# Helix Against Helix: A Minibinder for FlgN

The target is FlgN protein, a chaperone in bacterial flagellar assembly. The site is a surface of helices with a greasy stripe along it: L24, L31, L35, L53, L56 and L60. Around that stripe sit charged residues (R17, R25, E39, K46, R57, E67), and at one end H64 lies among the small residues S63, A68 and A71. The chemical problem is to bury the stripe with side chains of the right size while giving the polar rim something it can accept.

Target sequence: MILVHIEEELSRLEHERERIAVLLRESSEALTRLLLQLEAGEGTNKTEAGKLLGDLRYWLRASHETEAQIANVRRKQKGIAGDWALDLDRARHEIGCRMARLRRCCGAGEVS

The binder is a 74-residue minibinder that lays two helices, joined by a loop, on this surface. In helix 1, F5 reaches the H64 end, while I16, V19 and L20 cover R57, L60 and L53. In helix 2, L43, L46, L47, V50, L54 and M57 run along the stripe from L34 to R17.

Starting design: NLPRFPRAVPRIRRIIRRVLRVIRRASGDDDSEEDLEEIKEALEILLRAVNFALAFMEGDDEEAEELEEEIEAA

The predicted pose of the binder on its target:
Amino acid sequence: MILVHIEEELSRLEHERERIAVLLRESSEALTRLLLQLEAGEGTNKTEAGKLLGDLRYWLRASHETEAQIANVRRKQKGIAGDWALDLDRARHEIGCRMARLRRCCGAGEVS
Amino acid sequence: NLPRFPRAVPRIRRIIRRVLRVIRRASGDDDSEEDLEEIKEALEILLRAVNFALAFMEGDDEEAEELEEEIEAA
Repeated sequence: MILVHIEEELSRLEHERERIAVLLRESSEALTRLLLQLEAGEGTNKTEAGKLLGDLRYWLRASHETEAQIANVRRKQKGIAGDWALDLDRARHEIGCRMARLRRCCGAGEVS
Repeated sequence: NLPRFPRAVPRIRRIIRRVLRVIRRASGDDDSEEDLEEIKEALEILLRAVNFALAFMEGDDEEAEELEEEIEAA
């Protein structure tokens, strides 16, 4: 079924997201250490800094692509759910209109 | 809810390119005070960009929005 396929794809993407988040956290910690070294006047290993920034560039791009895919899959999921909710609202509206017509018939006998 | 991460990506990528240019320029170990301050400011903005990405991925929409505003103001 299409909903089961969407849920499986979302689960796979969310696992991918978590792996990328772990790597970004490690890179964030390394970046923080680099900032602290510069603030302390200790200088920096420029080759190591370049490598860190290259890694960050790669993982930030990967995270962006994964998040875009998750957003697309969630939009499909919401669209299906929203269509179902809209159908329910149409049914409630039609029932209400039928009730109003019945009330008008019964209300015509009322004296005020 | 539209994802905010795609709107921030071009800014984050520009920040990364700027930081990489500054680091390559300073690779000769000429540590002028102006170059060091430029590197620090660029790294602080980059750290905010990484924290934005993490907050967005973890579903902390309020923190992600605050960080995005800070990145745009910088």

No experiment stands behind what follows: the structures and the effects on binding are all model predictions. Each trial changes the best design so far, called the reference. Each heading names the mutations, so pause there and guess.

## Trial 1: N51E

As far as binding the target goes, N51E is predicted to be beneficial, and it joins the reference. Position 51 is in helix 2, where N51 only grazes the target's S28. E51 makes no steady contact in the model, and three contacts elsewhere disappear: the backbone hydrogen bond from A26 to K46, the salt bridge from D31 to K46, and the packing of L46 on L31. The contacts therefore do not explain the gain.

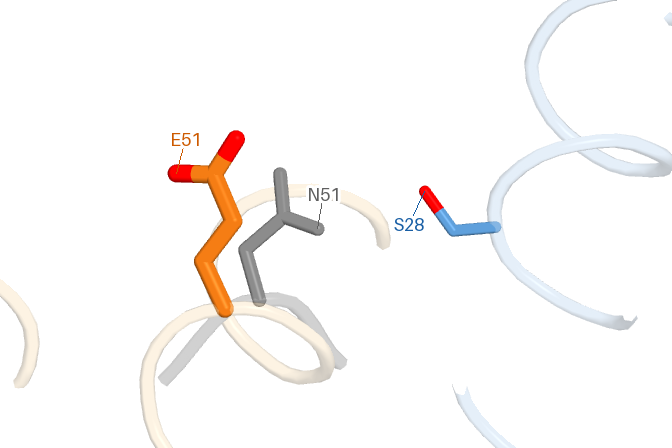
Close-up of N51E, with the old side chain in gray, the new one in orange and the target's S28 in blue. Only one of the repeated predictions is pictured each time, with dashes for its possible hydrogen bonds; a bond that most other predictions lack is treated as absent in the text.

## Trial 2: V19I

V19I weakens predicted binding, so V19 stays. This helix 1 residue packs on the target's L53, and I19 packs there too. Elsewhere P6 gains contact with H64 and A26 regains its backbone hydrogen bond to K46, but P3 loses A71 and R17 of the binder comes close to R57, a like charge. One plausible reason for the loss is size: isoleucine is slightly larger than valine, and the space over L53 may not welcome the extra bulk.

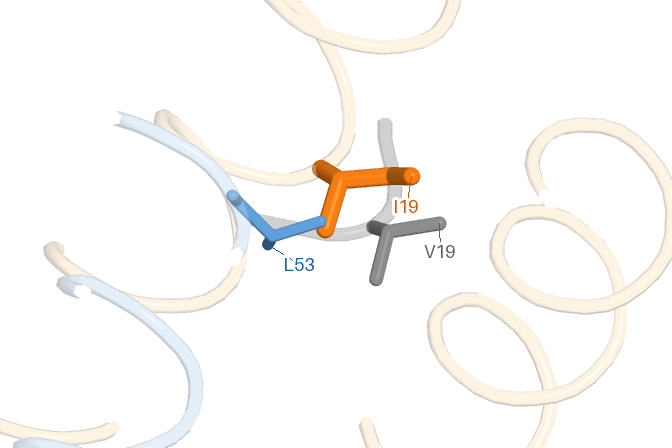
Close-up of V19I beside the target's L53.

## Trial 3: E58R

Affinity of the binder for the target following E58R, with the reference from N51E as the comparison, is predicted to increase. The mutation is kept. Near the end of the helix 2 contact surface, E58 forms a salt bridge with the target's R25. R58 gives that up and makes no steady contact in its place. On charge alone one would expect a loss, so the listed contacts leave this result unexplained.

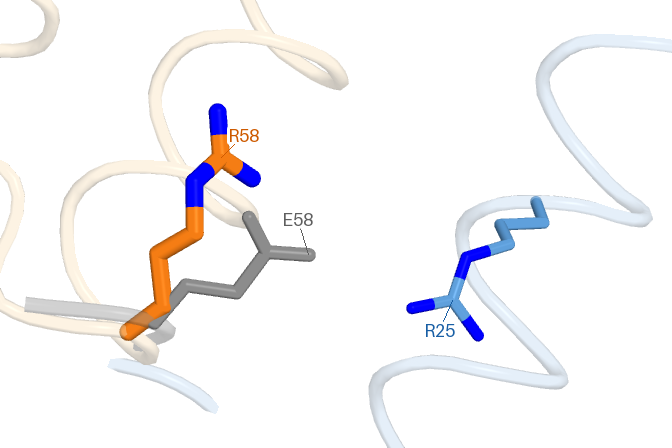
Close-up of E58R beside the target's R25.

## Trial 4: V50L

As far as binding the target goes, V50L is predicted to be strongly detrimental, and the reference keeps V50. This residue sits mid-helix 2, packed on L24 and S28. L50 holds S28 and reaches L56, but loses L24. F5, V9 and I12 gain contacts with S63, H64 and L60, while I39 loses L38 and M57 loses E67. The larger leucine may be too bulky for this part of the stripe, so that new contacts come at the cost of a good fit.

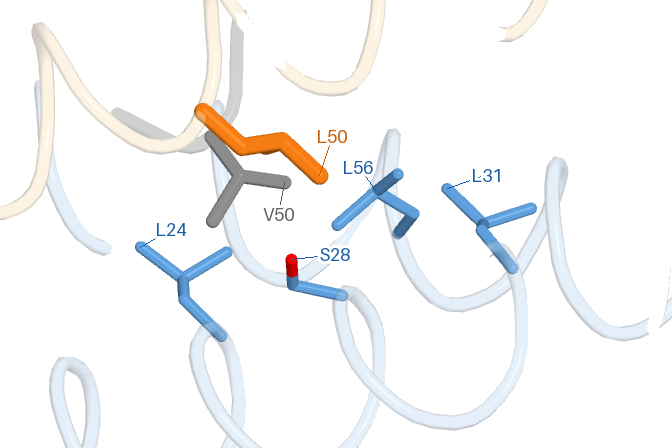
Close-up of V50L with the target's L24, S28, L31 and L56.

## Trial 5: P6S

P6S improves predicted binding and is carried forward. Near the start of helix 1, P6 packs on the target's H64, and S6 forms a hydrogen bond to the same residue. L2 and F5 also gain contact with E67, and F5 with S63, while I39 loses L38 and M57 loses S63. A small polar side chain plausibly suits histidine better here than proline, which offers only its ring.

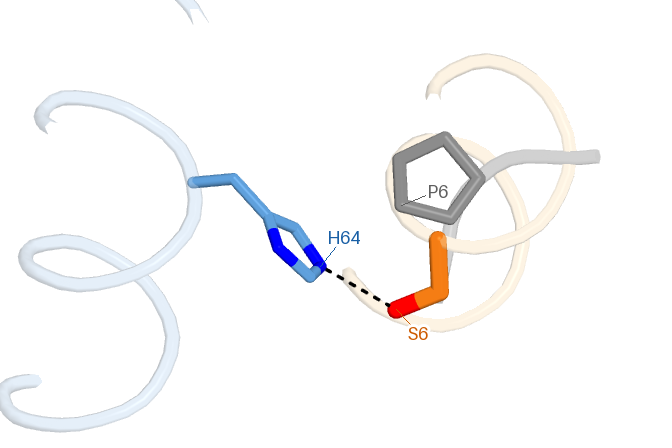
Close-up of P6S beside the target's H64.

## Trial 6: F5H + E44R + V50L

Affinity of the binder for the target following F5H + E44R + V50L, compared with the P6S reference, is predicted to decrease sharply. None of the three is kept. In helix 1, H5 keeps H64 and E67 but loses S63. In helix 2, R44 still packs on L35 and turns E44's like-charge proximity to E39 into a salt bridge, while L50 trades L24 for S28 and keeps L56. S6 also loses its hydrogen bond to H64. The new salt bridge evidently does not offset the rest, but this trial cannot divide the blame.

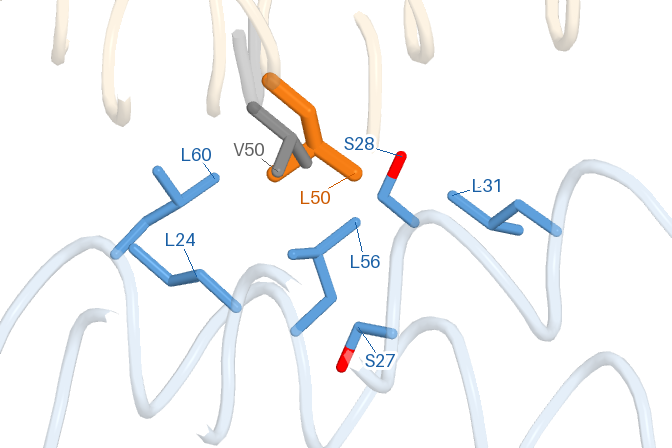
Close-up of V50L from this triple change, with the target's L24, S27, S28, L31, L56 and L60.

## Trial 7: L2F

As far as binding the target goes, L2F is predicted to be detrimental, and L2 stays. At the start of helix 1, L2 packs on E67 and A68. F2 covers more, touching H64, E67, A68 and A71, and V9 and I12 both gain L60. A count of contacts would favor phenylalanine, so the contacts do not explain the loss.

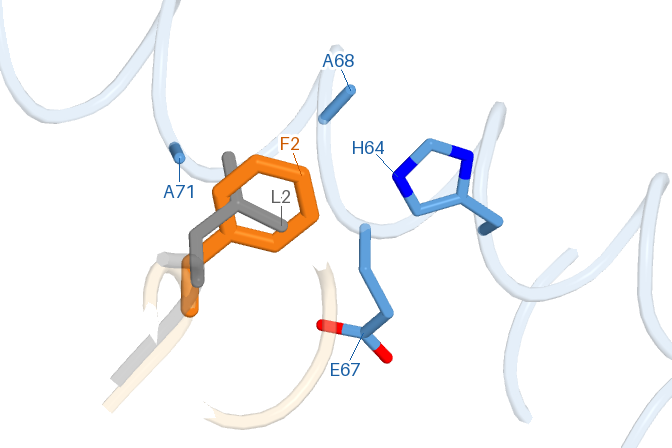
Close-up of L2F with the target's H64, E67, A68 and A71.

## Trial 8: V9I + E44D + L54I

V9I + E44D + L54I weakens predicted binding, and the reference is unchanged. In helix 1, I9 packs on H64 just as V9 does. In helix 2, the shorter D44 loses L35 along with the unfavorable closeness to E39, and I54 keeps L24 and R25 but gives up A21. Lost packing at 44 and 54 may contribute, though the three effects cannot be separated here.

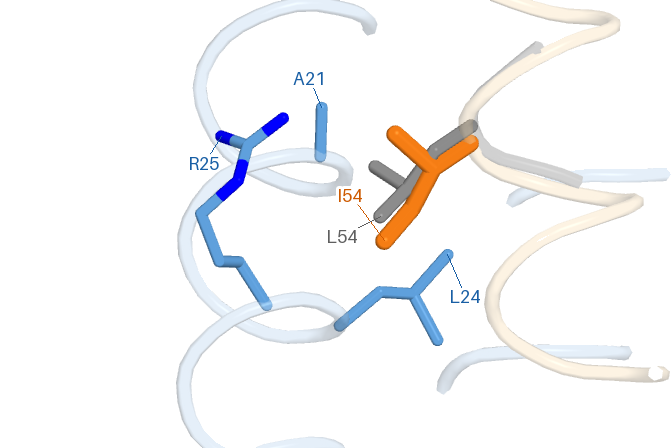
Close-up of L54I from this triple change, with the target's A21, L24 and R25.

## Trial 9: F5H

Affinity of the binder for the target following F5H, again compared with the P6S reference, is predicted to decrease sharply. F5 remains. It packs on S63, H64 and E67, whereas H5 only just reaches H64. L2 loses A68 and S6 loses its hydrogen bond to H64; M57 gains S63. Histidine is smaller and more polar than phenylalanine, which probably makes it a poorer filler at this end of the site.

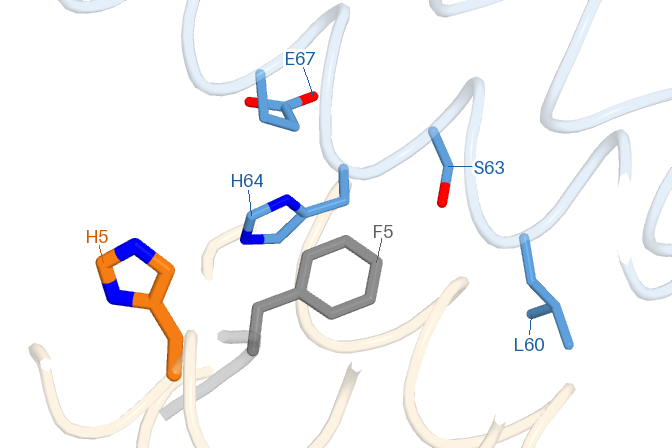
Close-up of F5H with the target's L60, S63, H64 and E67.

## Trial 10: V50L

As far as binding the target goes, V50L is predicted to be detrimental in this reference too, and V50 stays. V50 now packs on L24 and L56; L50 packs on S28 and L56. I12, L46 and M57 gain L60, L31 and S63, and no contact is lost elsewhere. As before, leucine's extra size is the likeliest objection.

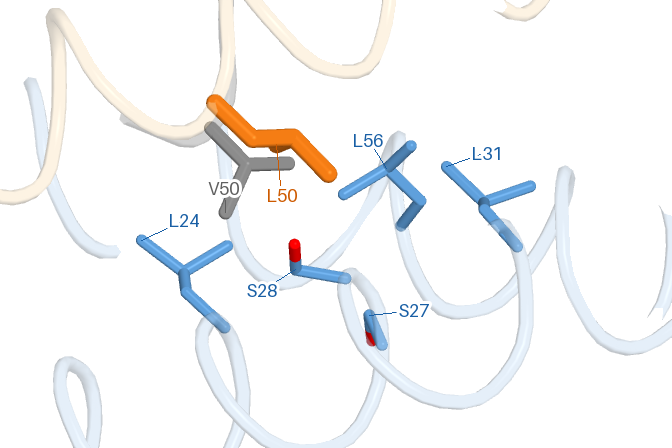
Close-up of V50L with the target's L24, S27, S28, L31 and L56.

## Trial 11: L54I

L54I weakens predicted binding, so L54 is retained. This helix 2 leucine packs on A21, L24 and R25, and I54 loses A21. L47 also loses L31, while M57 gains S63. Isoleucine is as greasy as leucine but branches nearer the backbone, and that different shape may be why A21 is missed.

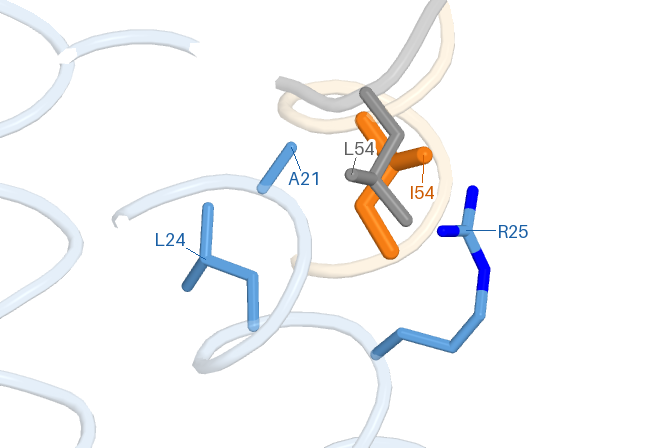
Close-up of L54I with the target's A21, L24 and R25.

## Trial 12: L2F + A26M + L47I

Affinity of the binder for the target following L2F + A26M + L47I, with the P6S design still the reference, is predicted to increase. All three are carried forward. F2 spreads over H64, E67, A68 and A71. In the loop, M26 keeps the backbone hydrogen bond to K46. In helix 2, I47 trades S28 and L35 for T32 while holding L31. V9 and I12 gain L60 and I39 gains L38, though M57 loses E67. L2F alone was predicted to hurt in this same reference, so the gain depends on one or both partners; which one is unknown.

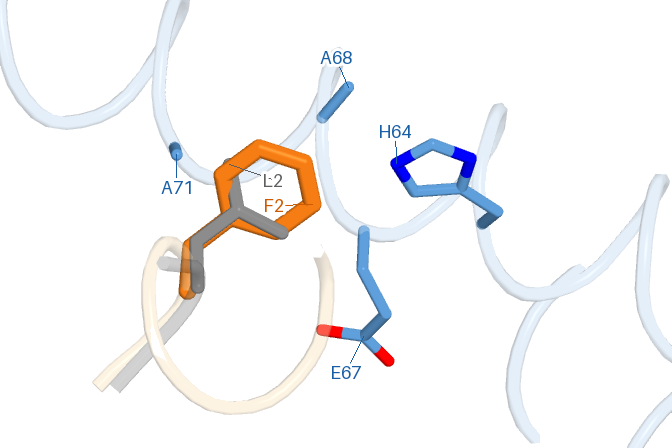
Close-up of L2F from this triple change, with the target's H64, E67, A68 and A71.

## Trial 13: F2V + I12L + E51L

As far as binding the target goes, F2V + I12L + E51L is predicted to be strongly detrimental, and none is kept. V2 loses H64 and A71, L12 retains only a slight touch on L60, and L51 loses the hydrogen bond that E51 now makes to S28. V9, I16 and L46 each lose a leucine contact as well. Less packing and one fewer polar contact fit the result, without showing which mutation matters most.

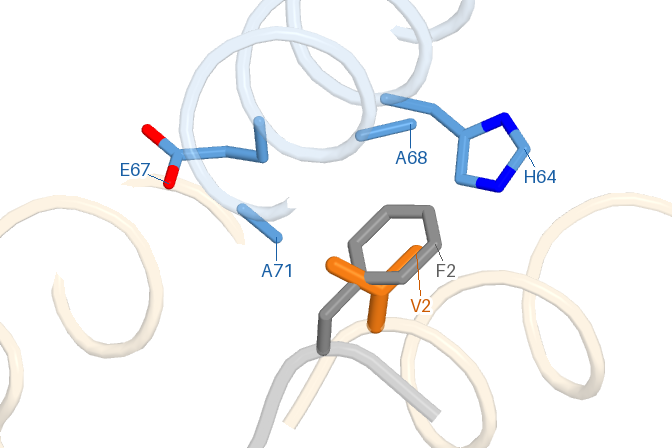
Close-up of F2V from this triple change, with the target's H64, E67, A68 and A71.

## Trial 14: F5H

F5H weakens predicted binding in the new reference as well, and F5 stays. H5 makes no steady contact, losing S63, H64 and E67. Its neighbor F2 also lets go of E67, A68 and A71, while M57 gains E67. Losing the large aromatic ring at position 5 seems to loosen this whole end of helix 1.

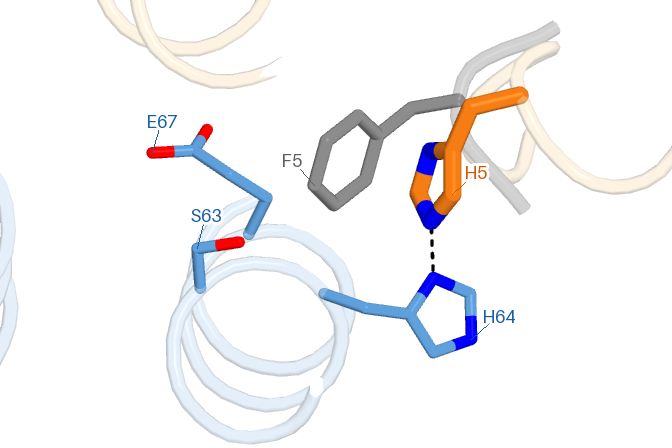
Close-up of F5H with the target's S63, H64 and E67.

## Trial 15: F5H + I16T + S27R

Affinity of the binder for the target following F5H + I16T + S27R, compared with the same reference, is predicted to decrease sharply. All three are dropped. H5 again makes no steady contact, and F2 again loses E67, A68 and A71. Mid-helix 1, I16 packs on L53, L56 and R57, but T16 keeps only R57. In the loop, neither S27 nor R27 makes a steady contact. Threonine is smaller and more polar than isoleucine, a likely handicap over two leucines.

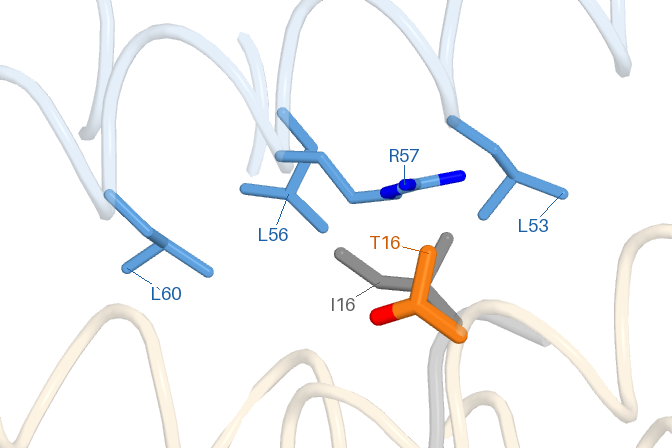
Close-up of I16T from this triple change, with the target's L53, L56, R57 and L60.

## Trial 16: L54I

As far as binding the target goes, L54I is predicted to be about neutral here, and the reference keeps L54. I54 again gives up A21 while holding L24 and R25. This time M57 gains a backbone hydrogen bond to R17 and packing on E67, losing L24, and R58 gains a salt bridge with E18. Those gains may compensate for the lost packing.

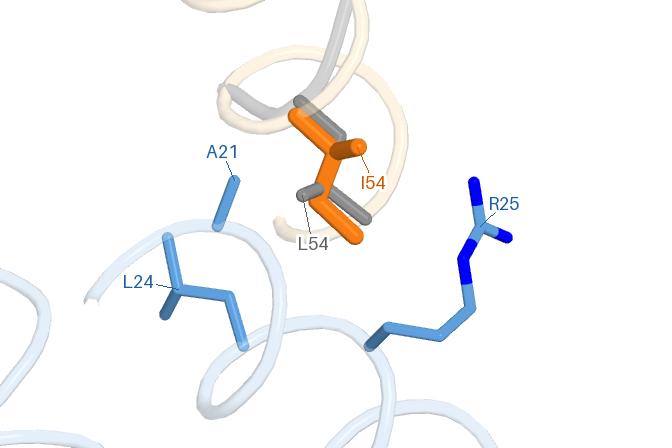
Close-up of L54I with the target's A21, L24 and R25.

## The final design

The best design is the reference set by L2F + A26M + L47I, which also carries N51E, E58R and P6S. It is predicted to bind far better than the starting design, and its modelled interface is confident.

Final design: NFPRFSRAVPRIRRIIRRVLRVIRRMSGDDDSEEDLEEIKEALEILIRAVEFALAFMRGDDEEAEELEEEIEAA

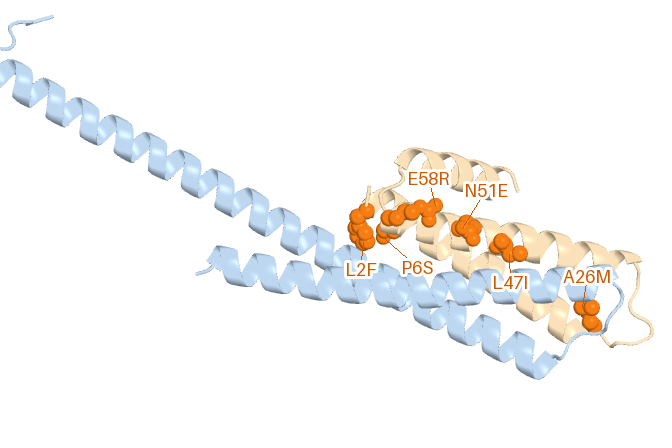
The whole final complex, with the target in pale blue, the binder in pale orange and the side chains that differ from the start as orange spheres.

## What this target wants from a binder

The predictions favor a large aromatic at position 5, against S63, H64 and E67: histidine there is expected to hurt in every trial, alone or in company. Beside it, serine at 6 is favored over proline for its hydrogen bond to H64. Phenylalanine at 2 is favored only together with A26M and L47I.

Along the leucine stripe, shape matters as much as greasiness. Valine is favored over isoleucine at 19, against L53, and over leucine at 50, against L24 and L56. Leucine at 54 is a safe choice against A21, L24 and R25, though isoleucine comes out worse in one reference and about equal in another. Isoleucine at 16 looks worth keeping over L53 and L56, but threonine was tried only in company.

At the rim, glutamate at 51 and arginine at 58 are favored over the original asparagine and glutamate, for reasons the contacts do not settle. A salt bridge from position 44 to E39 remains an open question, since arginine there was tried only beside two mutations predicted to be harmful on their own. What to avoid is a polar or smaller replacement for F5, and added bulk at 19 or 50, even when the new side chain appears to gain contacts.